Designing an antibody against a nematode PDZ domain

The target is a PDZ domain-containing protein from Panagrolaimidae, possibly just one domain of it. The site spans a strand, a helix and nearby loops.

Target sequence: MPLVTLAVSLVGGPPWGFRVAQQHGEPPIVSQVLPEGRAYNEGIRAGDFIEAVNGEDCAFASEVHDKMRNAKGVLRLRLKR

Starting antibody Fv: VH: QVQLVQSGAEVKKPGSSVKVSCKASGGTFGDSRISWVRQAPGQGLEWMGWIDEYYFVENYAQKFQGRVIITADESSNTAYMELNSLKSEDTAVYYCAKEEEEEGKKKKGGYTRYISIWGQGTMVTVSS VL: DIVLTQTPLSLPVSLGDQASISCRSSQSLLKKKGDTALHWYLQKPGQSPKLLIYKVSTRFSGVPDRFSGSGSGTDFTLKISRVEAEDLGVYFCSQQTKPSPATFGAGTKLELK

Every structure and binding outcome here comes from computational prediction, not measurement. Numbering is sequential along each chain. Binder residues carry VH or VL; residues without a prefix belong to the target. Each round alters the working design, the best one so far.

Round 1. Problem: VH Tyr54 rests on Pro14, VH Phe56 lies against Arg19 and shares a backbone hydrogen bond with Val20, and VH Tyr111 grazes Asn70. Is the predicted effect of VH Y54F+F56L+Y111F on affinity positive, negative or null? Solution: Strongly positive, and all three changes are kept. VH Phe54 retains Pro14, VH Leu56 adds Phe18 to the old contacts, and VH Phe111 settles against Asn70. Closer packing may help, but no single change can be credited.

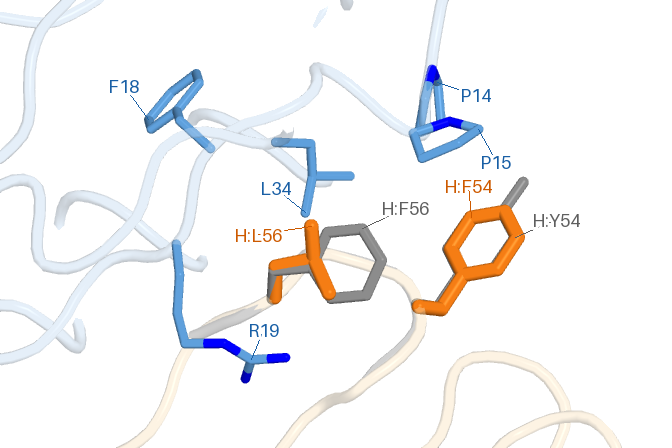
VH Y54F+F56L near Pro14, Phe18 and Arg19, with old side chains gray, new ones orange and target residues blue. The close-ups each come from a single predicted structure, whose polar contacts are dashed; the text counts only contacts that most of the models share.

Round 2. Problem: VL Pro99 leans on Phe60. Does VL P99K reduce the binder's predicted hold? Solution: No, the hold becomes firmer, and the change stays. VL Lys99 keeps Phe60 and forms a salt bridge with Glu63, while several contacts shift elsewhere. Lysine probably suits this spot by offering both a hydrocarbon stem and a positive tip.

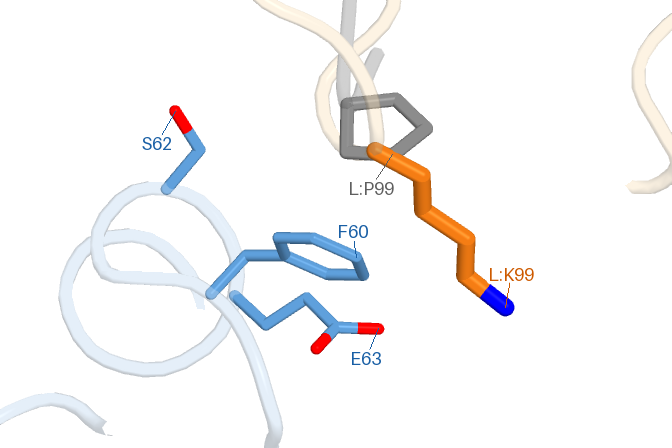
VL P99K with Phe60, Ser62 and Glu63.

Round 3. Problem: VH Asp52 hydrogen-bonds to His65, VH Gly109 skims Asp66 and Asn70, and VL Ser100 brushes His24. Does VH D52Y+G109D with VL S100A weaken the modelled interaction? Solution: Yes, greatly. VH Tyr52 meets His65 without the hydrogen bond, VH Asp109 finds no stable partner, and VL Ala100 stays peripheral. VH Asp31 also loses its salt bridge to Arg69. The bulky tyrosine may disturb its neighbors, though it is not tested alone.

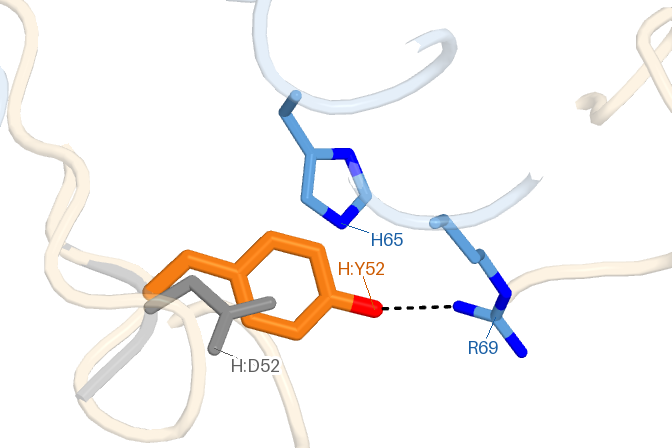
VH D52Y with His65 and Arg69.

Round 4. Problem: VH Asp31 forms a salt bridge with Arg69. Would VH D31W leave predicted binding any different from the working design's? Solution: Yes, far weaker. No reliable pose emerges, so the new contacts are unknown. Losing the charge pair or accommodating a large ring could be responsible.

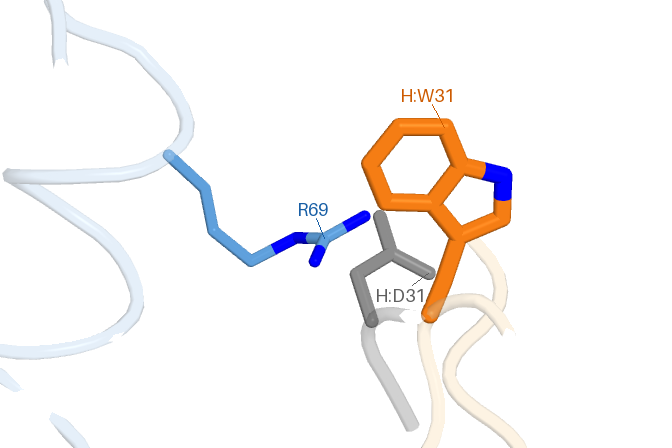
VH D31W near Arg69, overlaid on the earlier pose.

Round 5. Problem: VH Leu56 contacts Phe18 and Arg19, VL Lys98 touches Glu63 and pairs with Asp66, and VL Pro101 rests on His24. How should VH L56F with VL K98G+P101L rank against the working design in predicted binding? Solution: Far below it. VH Phe56 loses Phe18, VL Leu101 only grazes His24, and the salt bridges from VL positions 98 and 99 both vanish. Poorer charge pairing with the helix is a plausible cause.

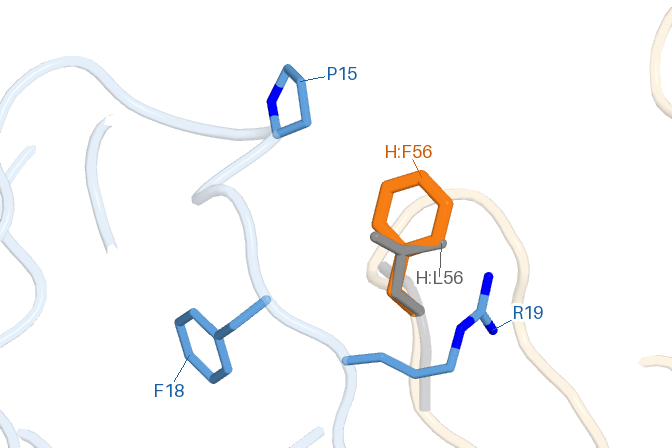
VH L56F with Pro15, Phe18 and Arg19.

Round 6. Problem: VH Ile51 scarcely reaches Arg19, and VL Ser100 brushes His24. Is the computed effect of VH I51D with VL S100T on affinity positive, negative or null? Solution: Strongly negative, with no dependable pose. Such marginal contacts do not explain this; perhaps the isoleucine supports its own loop.

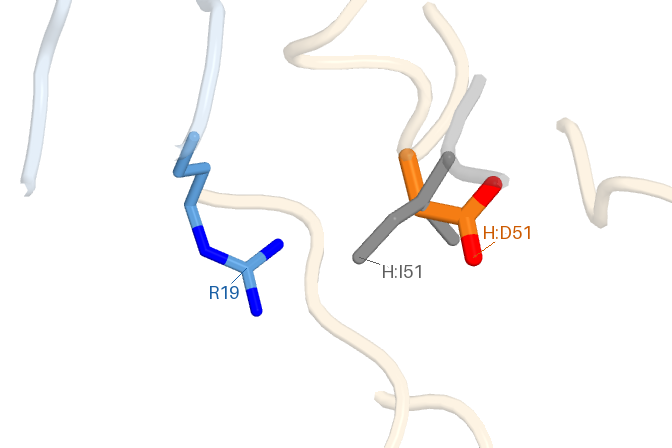
VH I51D near Arg19, overlaid on the earlier pose.

Round 7. Problem: VH Asp31 pairs with Arg69, VH Arg33 hydrogen-bonds to Ser62 and lies against His65, and VH Leu56 contacts Phe18 and Arg19. Does VH D31T+R33P+L56A loosen the predicted hold? Solution: Yes, the hold is reduced. VH Thr31 loses Arg69, VH Pro33 only skims His65, and VH Ala56 gives up Phe18 while keeping its backbone bond to Val20. The new side chains probably cover the site less well.

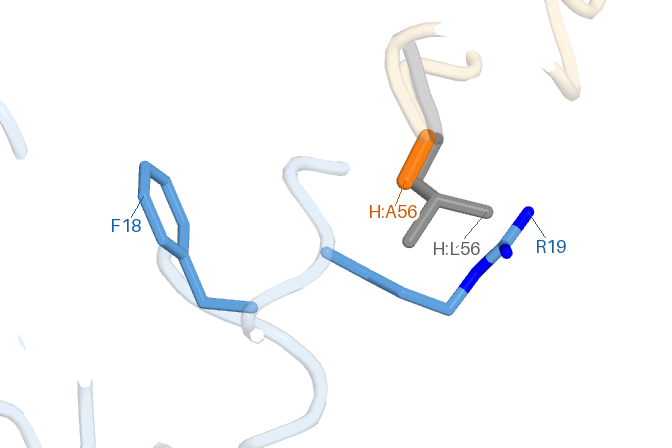
VH L56A with Phe18 and Arg19.

Round 8. Problem: VH Asp52 hydrogen-bonds to His65, and VH Phe111 lies across Asp66, Arg69 and Asn70. Does VH D52N+F111Y weaken the modelled interaction? Solution: No, it tightens, and both changes join the working design. VH Asn52 preserves the His65 bond, while VH Tyr111 keeps the packing and adds a hydrogen bond to Asn70. Either that bond or the removed charge may help, even as the VL Lys99 bridge to Glu63 disappears.

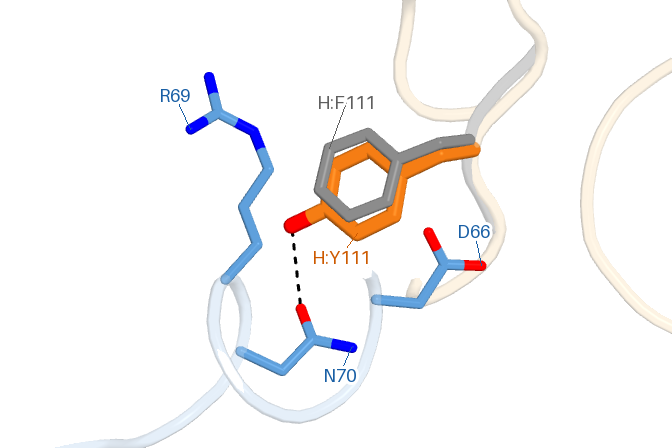
VH F111Y with Asp66, Arg69 and Asn70.

Round 9. Problem: VH Leu56 contacts Phe18 and Arg19, while VH Glu58 pairs with Arg19 and makes backbone bonds to Val20 and Gln22. Would VH L56D+E58D be expected to bind any differently? Solution: Yes, far more weakly, and its placement is uncertain. Two short acids may disrupt the pairing with the target's strand.

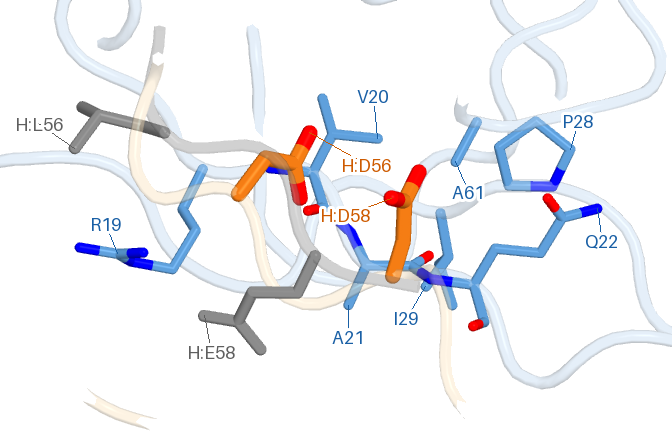
VH L56D+E58D near Arg19, Val20 and Gln22, overlaid on the earlier pose.

Round 10. Problem: Besides Arg19, Val20 and Gln22, VH Glu58 touches Ala21. Where should VH E58D alone rank in predicted binding? Solution: Far below the working design. VH Asp58 keeps Arg19 and Val20 but loses Ala21 and Gln22, and VH Tyr60 loses its backbone bonds to Gln22 and His24. The charge is unchanged, so glutamate's extra length probably lets the salt bridge coexist with extended backbone pairing.

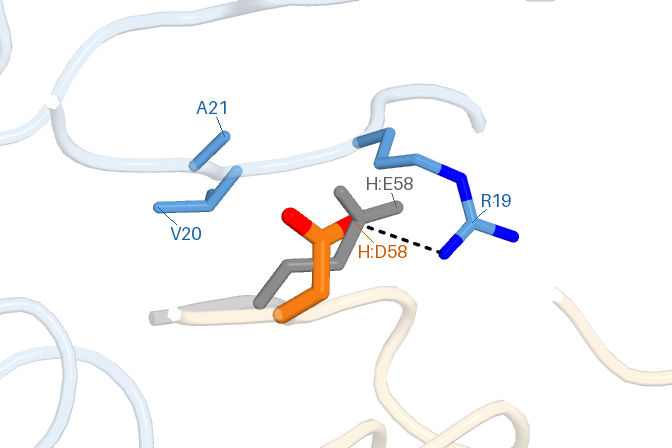
VH E58D with Arg19, Val20 and Ala21.

Round 11. Problem: VH Arg33 hydrogen-bonds to Ser62 and His65, VH Val57 sits among Val20, Ala61 and His65, and VH Tyr111 covers Asp66, Arg69 and Asn70. Is the predicted effect of VH R33Y+V57I+Y111F on affinity positive, negative or null? Solution: Strongly negative. VH Tyr33 loses Ser62, VH Ile57 trades Ala61 for Val64 and Met68, and VH Phe111 retains only Arg69. Added bulk around His65 may displace neighboring contacts.

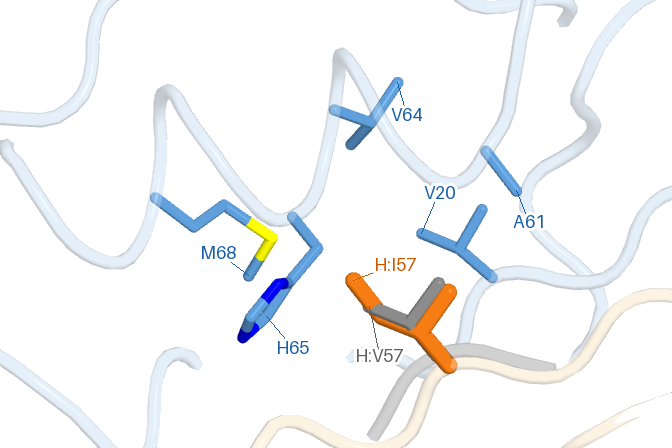
VH V57I with Val20, Ala61, Val64, His65 and Met68.

Round 12. Problem: VH Arg33 bonds to Ser62 and His65, and VH Trp50 covers both, plus Ala61. Does VH R33T+W50F reduce the computed hold? Solution: Yes, the hold slackens. Both replacements merely graze His65, and backbone bonds to Gln22 are lost. The smaller side chains seem unable to reach the helix properly.

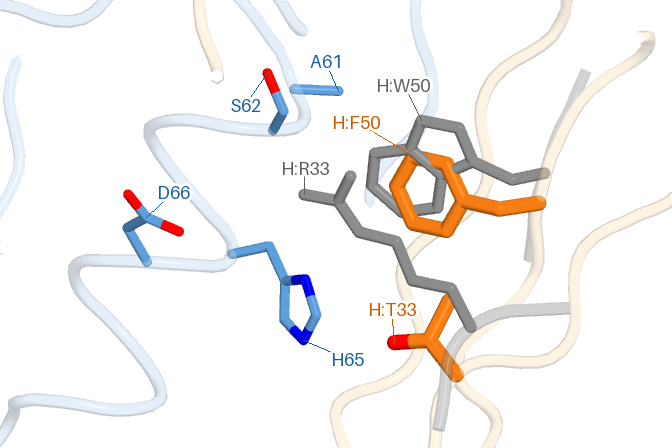
VH R33T+W50F with Ala61, Ser62 and His65.

Round 13. Problem: VH Ile51 makes only glancing contact with Arg19. Does VH I51R weaken the predicted interaction? Solution: Yes, severely. VH Arg51 brings positive charge close to Arg19, which loses its salt bridge with VH Glu58. Repulsion may contribute, but the aspartate variant also fares poorly, suggesting that the position needs a nonpolar residue.

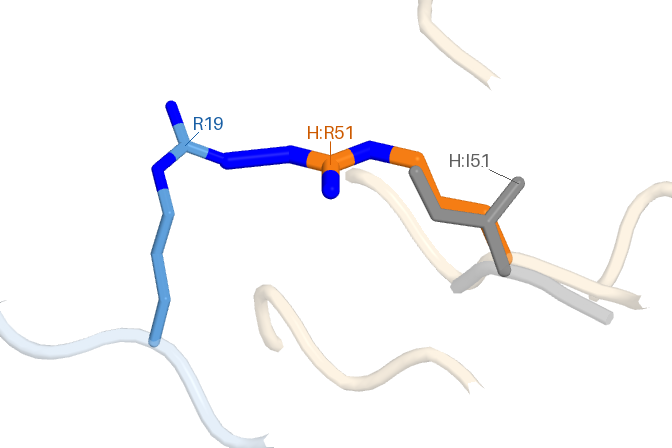
VH I51R with Arg19.

Round 14. Problem: VH Arg33 bonds to Ser62 and His65, VH Phe54 rests on Pro14, and VL Pro101 meets His24. Would VH R33N+F54E with VL P101L alter predicted binding? Solution: Yes, it becomes far weaker. VH Asn33 hardly reaches His65, and the other two replacements have no lasting contact. The combined loss of hydrogen bonds and ring packing is the likely cost.

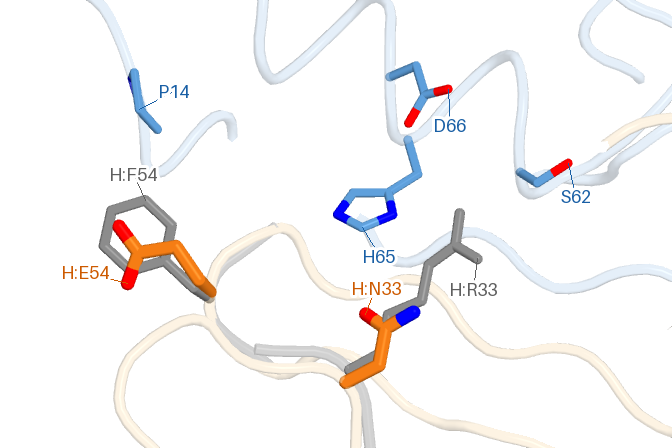
VH R33N+F54E with Pro14, Ser62 and His65.

Round 15. Problem: VH Leu56 contacts Phe18, Arg19 and Val20, while VH Thr112 has no regular target partner. How should VH L56F+T112I rank in predicted binding? Solution: About level with the working design, which is retained. VH Phe56 loses only Phe18, and VH Ile112 gains no partner. The Phe18 contact therefore seems dispensable, which cautions against crediting round 1 to leucine.

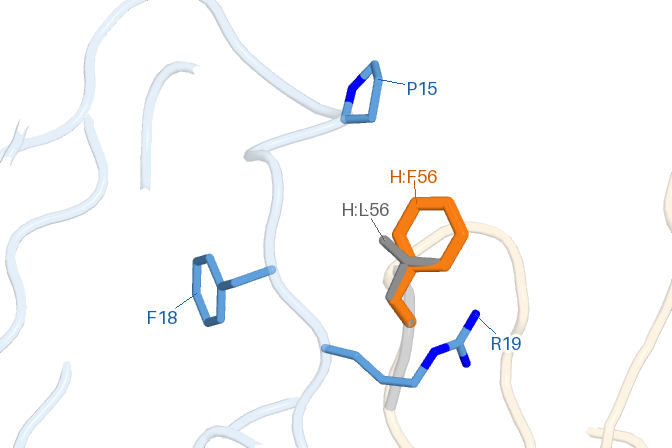
VH L56F beside Pro15, Phe18 and Arg19.

The best design comes from round 8 and is predicted to bind far better than the start, with a confidently modelled interface. It carries VH D52N+Y54F+F56L and VL P99K, with VH position 111 back at tyrosine.

Final sequence: VH: QVQLVQSGAEVKKPGSSVKVSCKASGGTFGDSRISWVRQAPGQGLEWMGWINEFYLVENYAQKFQGRVIITADESSNTAYMELNSLKSEDTAVYYCAKEEEEEGKKKKGGYTRYISIWGQGTMVTVSS VL: DIVLTQTPLSLPVSLGDQASISCRSSQSLLKKKGDTALHWYLQKPGQSPKLLIYKVSTRFSGVPDRFSGSGSGTDFTLKISRVEAEDLGVYFCSQQTKKSPATFGAGTKLELK

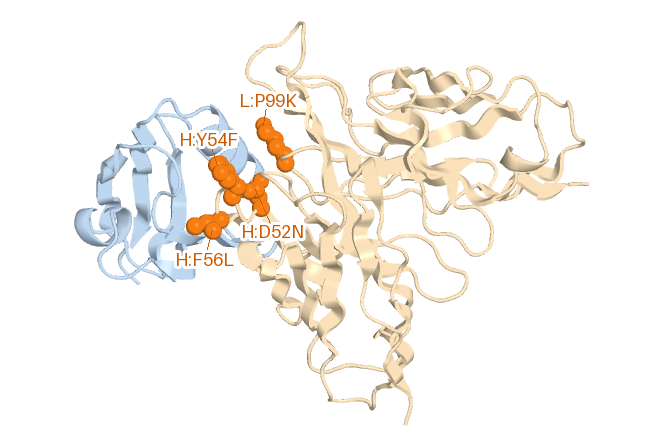
The final complex, with the target pale blue, the binder pale orange and side chains that differ from the start as orange spheres.

Along the target's strand and adjoining loop, the predictions favor backbone pairing from VH positions 56, 58 and 60 to Val20, Gln22 and His24, with VH Glu53 and Glu58 meeting the charge of Arg19. VH position 56 appears to accept leucine or phenylalanine, and VH Phe54 suits Pro14.

Along the helix, they favor VH Arg33, Trp50, Val57 and a small hydrogen-bonding residue at VH position 52 around His65, with VH Tyr55 and Tyr111 supplying aromatic packing. Acidic VH Asp31 and Glu101 face Arg69, basic VH Arg113 and VL Lys98 face Asp66, and VL Lys99 lies against Phe60.

The predictions most directly disfavor shortening VH Glu58, placing tryptophan at VH position 31 and putting charge at VH position 51. Replacing VH Arg33, VH Trp50 or VL Lys98 also looks risky, though that evidence comes only from combined changes.